The target is a DsrE family protein from Halobacteriales.

Target sequence: MSGHIDGVVVHITSPDANDWQQALRNVSNLHSDESVPVEPNLITIVVNGDATRFLQADEPDADRLSRLADSGVRILACSNSLERLGYSPDELADGVDTVDSGVAEVTRLQWHGNGYLKLP

Starting minibinder sequence: HLTPEQRERRKELQKILDPLKAINQFLFDEFRGLKAIAKAGGNTEPVRTAIQTVKNKIIIVQEMIDDVESQM

A model of the two together, with the target as the first chain:
């Protein structure tokens, strides 16, 4: 109640394409739901593991990710996961940023009062 | 608290949804394969065209999946 951030961290780890796209649809549904008035700039997507491959600029959802980022949603790729998969940060879709460790960032966000959603 | 009619409707919709999700996965696998060919030095116009075609199909299939799921 007191100064609590009404934000949410959405944590995505599944490398399955259907899980990935359902997770993105559920972020859109969250944003549009009037009963849960969360501003886009209070939504943080953290992507870990093999799912980080979906964040590349040449992926089918790259434009969708850029539009989400333009609306204010923070999209963070785990650098440790990107390195393990052999991806450079230069290959990420526009509007996707990095964080050294995705799970550490999820932890910090929760310490700062964000709610946590594991999606799909 | 689904009625018997609602449960049967969802069961029928699932019979449509499961094949669409399988097609979606197949299209992503095809996309990955074409990207690997392009990276290995086969980034020719036919391969680039095939990549764009597969991406367009993924968009269409995802719209179909979204439509079915909206009825569930």

All structures and binding outcomes described here are computed predictions, not measurements.

In this model, N24R appears to leave the binder worse at binding the target. Asn24, on the binder's first helix, hydrogen bonds to target Asn18 and Gln21, whereas arginine only rests against Gln21. Binder Lys21 and Gln62 also lose their contacts, although Lys35 gains a salt bridge to target Glu59. The short amide probably fits a spacing that arginine overshoots. The starting design remains the parent sequence, the best so far and the basis for the next variant.

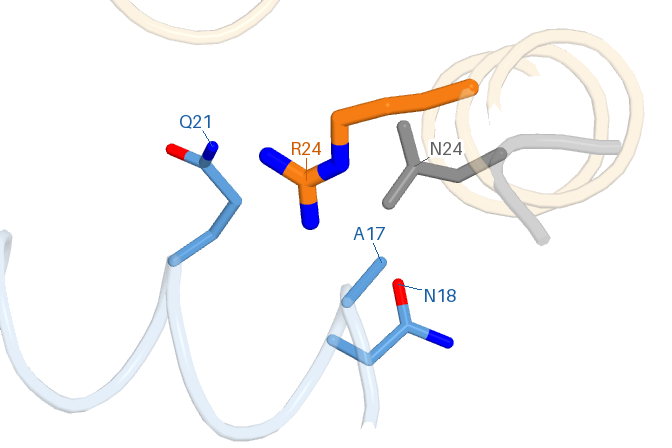
N24R is shown beside target Ala17, Asn18 and Gln21, with the old side chain in gray, the new one in orange and target residues in blue. Each close-up shows one of several predicted models, with close polar atoms joined by dashes; the text follows the consensus of the predictions, so the two can differ.

For the K21I variant, predicted affinity falls relative to the parent sequence. Lys21, on the binder's first helix, lies against target Asn18 and makes a backbone hydrogen bond with it. Isoleucine keeps the packing but loses the bond, while binder Asp66 gains a salt bridge to target Arg64. The branched side chain may shift how this stretch of backbone meets the target. Lysine stays.

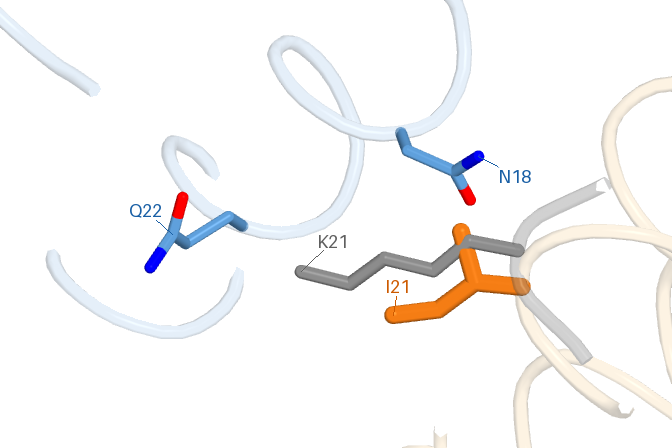
K21I is shown with target Asn18 and Gln22.

In silico, E69D should sharply lower affinity for the target. Glu69, near the end of the binder's second helix, lies along target Arg25 and forms a salt bridge with it. With aspartate, the binder cannot be placed reliably, so its new contacts are unknown. The charge is the same and the side chain is one methylene shorter, which suggests that reach matters here. The change is dropped.

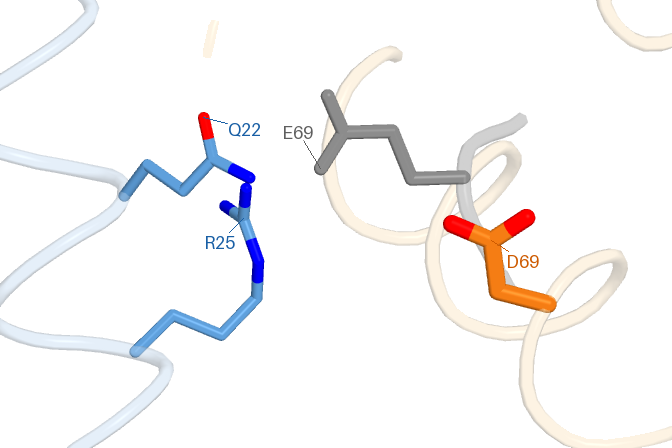
E69D is laid onto the earlier design's pose, beside target Gln22 and Arg25.

F28Q and the parent sequence come out about equivalent in predicted binding. Phe28, on the binder's first helix, sits among target Ala17, Gln21, Phe54 and Pro60. Glutamine retains only the Ala17 contact, and binder Asp66 picks up a hydrogen bond to target Gln21. That bond may compensate in part, but the contacts do not really explain why losing so much packing costs so little. Phe28 is kept.

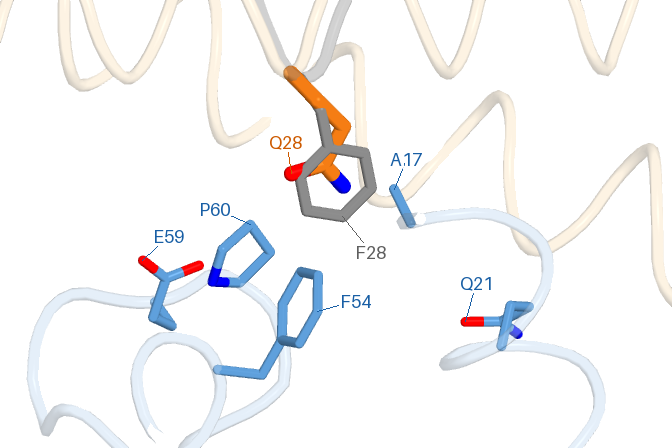
F28Q is shown among target Ala17, Gln21, Phe54, Glu59 and Pro60.

The predicted outcome of I58R for engagement of the target is a large loss. Ile58, on the binder's second helix, makes a nonpolar contact with the ring of target Pro60. The arginine variant has no dependable bound arrangement. A long, charged side chain is plausibly hard to accommodate against proline, which offers nothing to replace the water it would shed. Ile58 stays.

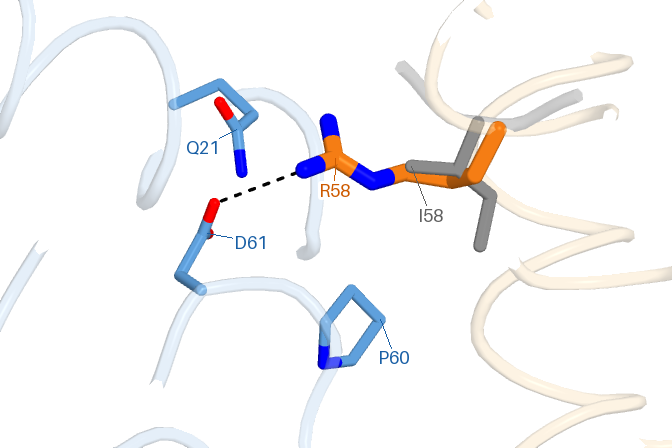
I58R is shown with target Gln21, Pro60 and Asp61.

Versus the parent sequence, the variant combining F28R and R32D on the first helix is predicted to bind worse. Binder Arg28 keeps only the ring's contact with target Gln21 and gains a salt bridge to target Asp61, but sits near the like charge of Arg64. Binder Arg32 pairs with target Glu59 while lying close to Arg53; aspartate reverses this, pairing with Arg53 while lying close to Glu59. Binder Asp66 also loses its salt bridge to target Arg25. Each new attraction seems to bring a repulsion, though neither change can be blamed alone. Both are dropped.

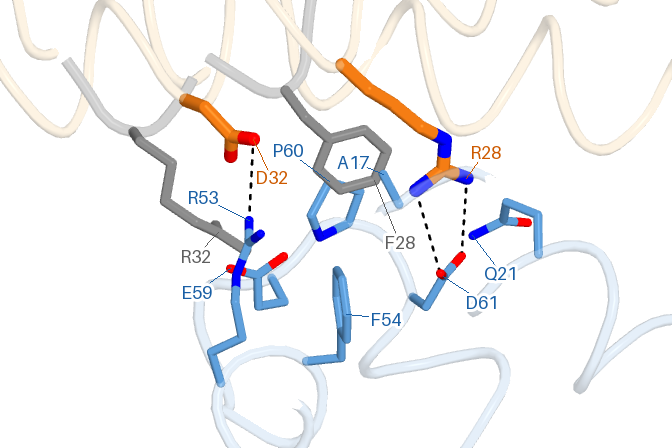
F28R and R32D are shown with target Ala17, Gln21, Arg53, Phe54, Glu59, Pro60 and Asp61.

As modelled, F31Y appears to make the binder worse at binding the target. Phe31, on the binder's first helix, covers target Glu59 and Pro60. Tyrosine preserves those contacts and adds a hydrogen bond to the backbone of target Asp58, so the contacts alone do not account for the loss. Partly burying the hydroxyl may cost more than the bond returns. Phe31 stays.

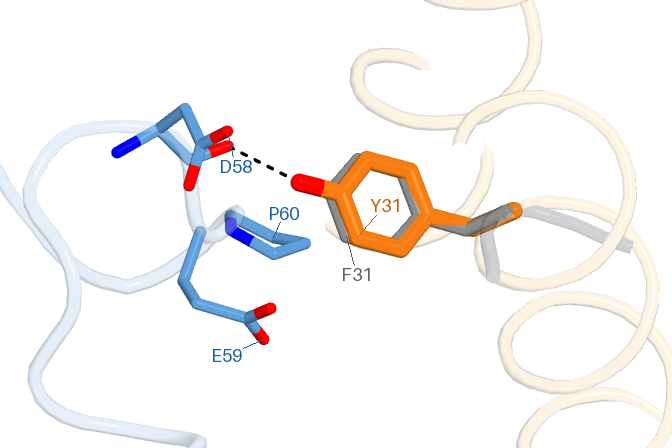
F31Y is shown beside target Asp58, Glu59 and Pro60.

For the variant carrying F28W and V47T, computed affinity stays about level with the parent sequence. Binder Trp28 still meets target Ala17, Phe54 and Pro60, but no longer Gln21. Target Asn18 gains a hydrogen bond from binder Gln25 and loses its contacts with binder Lys21. Position 47, on the second helix, makes no consistent target contact as either valine or threonine. The gains and losses may cancel, and neither change is carried forward.

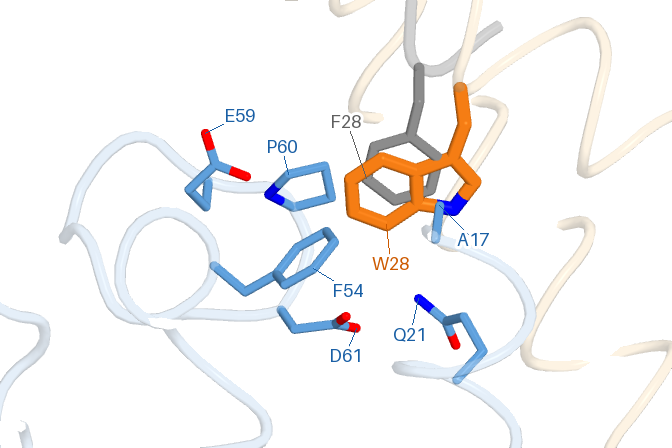
F28W is shown among target Ala17, Gln21, Phe54, Glu59, Pro60 and Asp61.

In silico, I65K should raise affinity for the target. Ile65, on the binder's second helix, only grazes target Asn18, whereas lysine hydrogen bonds to target Gln21. A flexible side chain ending in a donor seems better suited to this polar face of the target helix than a branched hydrocarbon. This variant becomes the parent sequence.

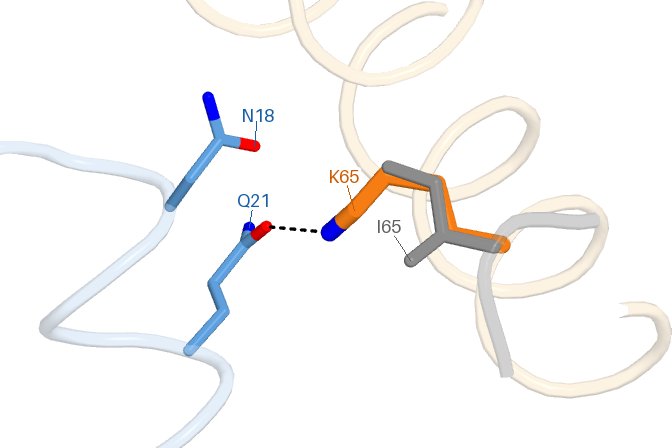
I65K is shown with target Asn18 and Gln21.

F28W alone, set against the new parent sequence, gives weaker predicted binding. Tryptophan touches the same target residues as phenylalanine, namely Ala17, Gln21, Phe54 and Pro60, so the contacts give no clear reason. The earlier, level result included V47T and lacked Lys65, so tolerance of the larger ring may depend on the rest of the binder. Phe28 is retained.

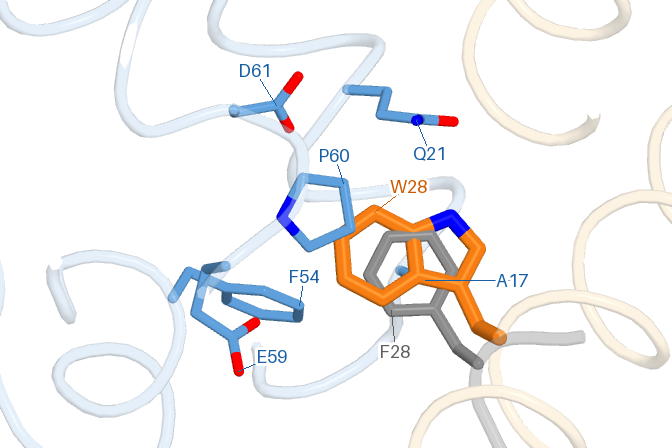
F28W is drawn with target Ala17, Gln21, Phe54, Glu59, Pro60 and Asp61.

The computed outcome of K21T together with F28L is a large loss of target engagement. The changes replace both binder Lys21, which contacts target Asn18, and the ring that spans target Ala17, Gln21, Phe54 and Pro60. No trustworthy complex emerges, and this variant cannot separate their effects. Neither is kept.

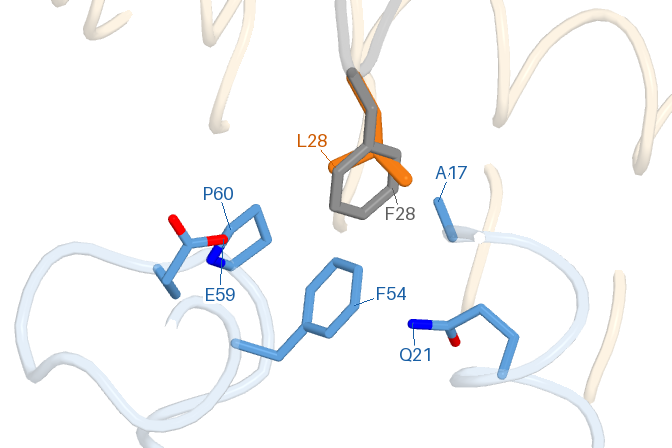
F28L is shown among target Ala17, Gln21, Phe54, Glu59 and Pro60.

Versus the parent sequence, F28R alone is expected to bind far worse. Arginine forms salt bridges with target Glu59 and Asp61 but keeps only Ala17 among the ring's packing partners. Binder Lys35, Gln62 and Asp66 gain polar contacts, while binder Asn24 loses its hydrogen bond to target Gln21, binder Arg32 its salt bridge to target Glu59, and binder Lys55 its bond to the backbone of target Asp58. Since neutral glutamine is tolerated with similarly sparse packing, the likelier problem is that the long, charged side chain rearranges the surrounding network. The change is dropped.

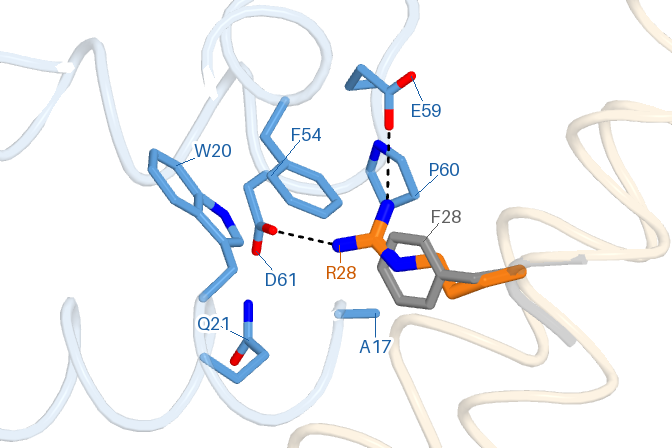
F28R is shown with target Ala17, Trp20, Gln21, Phe54, Glu59, Pro60 and Asp61.

In this model, K65N appears to weaken binding to the target. Binder Lys65 hydrogen bonds to target Gln21, but the shorter asparagine bonds to target Arg25 instead, and binder Asn24 also lets go of Gln21. Taken with the isoleucine result, this suggests that position 65 needs to reach target Gln21 and that polarity alone is insufficient. Lys65 stays.

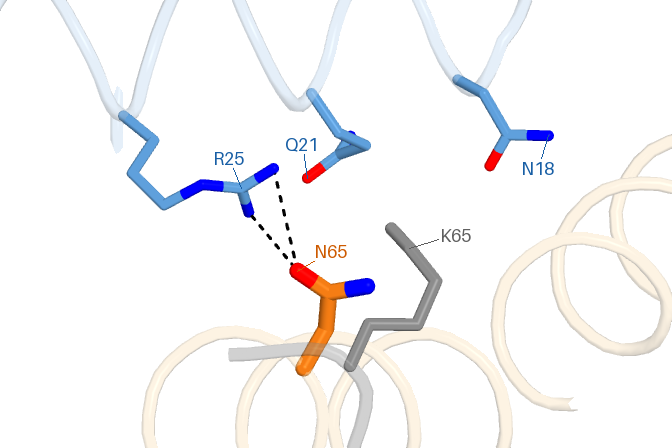
K65N is shown beside target Asn18, Gln21 and Arg25.

For the Q25S variant, predicted affinity rises above that of the parent sequence. Gln25, on the binder's first helix, only brushes target Asp16, Ala17 and Asn18, while serine makes a hydrogen bond to Asn18. Glutamine can form such a bond, as in the variant with F28W and V47T, but a short hydroxyl side chain probably does so with less flexibility to give up. Q25S joins I65K in the parent sequence.

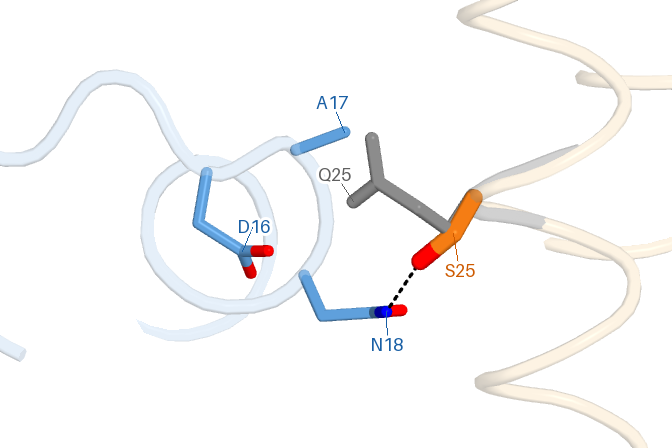
Q25S is shown with target Asp16, Ala17 and Asn18.

In silico, F28W combined with Q62A should leave affinity essentially unaltered. Binder Trp28 keeps target Ala17, Phe54 and Pro60 but loses Gln21. On the binder's second helix, Gln62 now hydrogen bonds to target Gln21 and Asp61, and alanine leaves only a faint contact with Gln21. Binder Asn24 gains packing against target Asn18. The bonds from Gln62 appear dispensable here, although the two changes could be offsetting each other. The pair is not adopted.

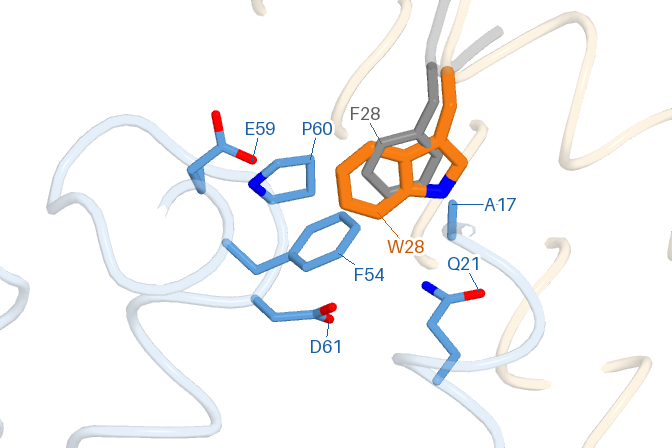
F28W is pictured among target Ala17, Gln21, Phe54, Glu59, Pro60 and Asp61.

F28L alone, compared with the parent sequence, is far weaker in predicted binding. With leucine replacing the ring that lies against target Ala17, Gln21, Phe54 and Pro60, the binder again has no reliable placement, this time with its Lys21 intact. Hydrophobicity is evidently not enough. Leucine's forked end may fit less well than a flat ring or amide, though glutamine was tried in an earlier parent sequence. Phe28 stays.

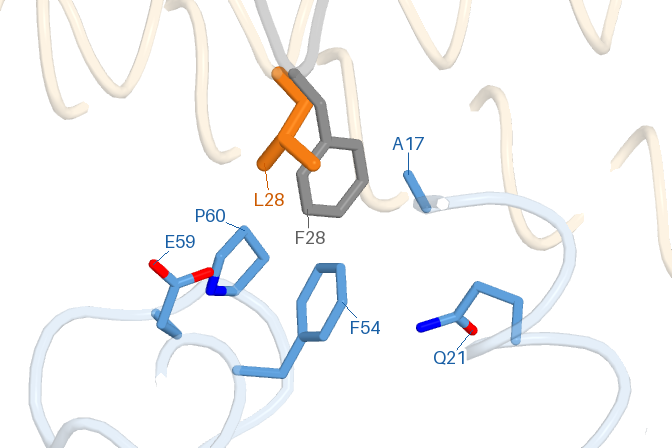
F28L is drawn with target Ala17, Gln21, Phe54, Glu59 and Pro60.

The predicted outcome of R32Y together with Q62A is an improvement in target engagement. Binder Arg32 makes its salt bridge to target Glu59 while pressed against the like charge of target Arg53. Tyrosine lies against both and hydrogen bonds to Glu59, plausibly suiting a mixed-charge patch where arginine and aspartate each meet a repulsion. Binder Ala62 again gives up the bonds to target Gln21 and Asp61. Neither change is tested alone, so the gain belongs to the pair, and both enter the parent sequence.

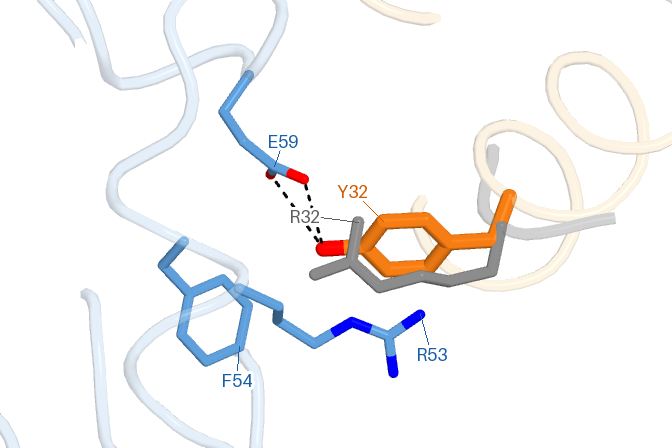
R32Y is shown beside target Arg53, Phe54 and Glu59.

Versus the parent sequence, I59V is predicted to bind about equally well. Position 59, on the binder's second helix, makes only glancing contact with target Pro60 as either isoleucine or valine, so the missing methyl group probably matters little. Ile59 is retained.

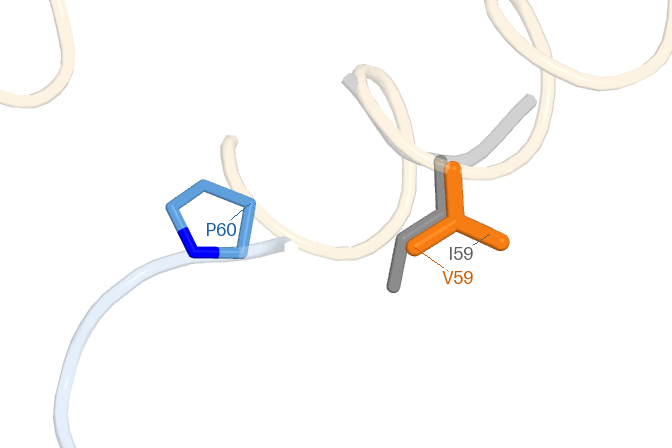
I59V is shown with target Pro60.

The best design overall carries Q25S, R32Y, Q62A and I65K. It is predicted to bind far better than the starting design, and its interface is modelled with confidence.

Final sequence: HLTPEQRERRKELQKILDPLKAINSFLFDEFYGLKAIAKAGGNTEPVRTAIQTVKNKIIIVAEMKDDVESQM

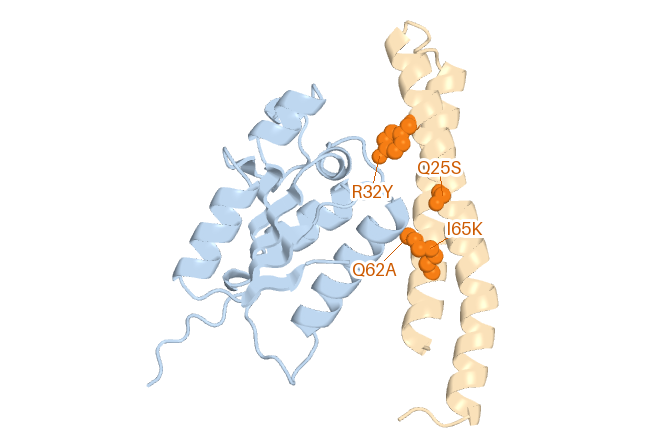
The whole final complex is shown with the target in pale blue, the binder in pale orange and the side chains that differ from the start as orange spheres.

The predictions favor a binder that gathers nonpolar side chains around target Pro60. Binder Phe28, Phe31 and Ile58 do this alongside Lys55, with Phe28 also reaching target Ala17, Gln21 and Phe54. Nothing tried improves on phenylalanine at position 28: glutamine is level in its one test, tryptophan is level in combinations and worse alone, and leucine and arginine are strongly disfavored. Arginine at binder position 58 and tyrosine at 31 are also best avoided.

Along the target helix bearing Asn18, Gln21 and Arg25, the predictions favor polar side chains of suitable length. Binder Lys21, Asn24 and the small Ser25 engage target Asn18, while binder Asn24 and the long Lys65 bond to target Gln21. Binder Asp66 and Glu69 meet target Arg25. Shortening the binder's side chain at 65 or 69, or placing arginine at 24 or isoleucine at 21, lowers predicted affinity.

At the target's acidic loop, binder Lys35 pairs with target Asp58 and Glu59, and binder Lys55 bonds to the backbone of that aspartate. Where target Glu59 adjoins Arg53, the favored choice is a neutral, hydrogen-bonding tyrosine at binder position 32, accompanied by alanine at 62. Across this site, the predictions favor side chains that fit the existing network, and an added salt bridge or hydrogen bond does not by itself signal a better design.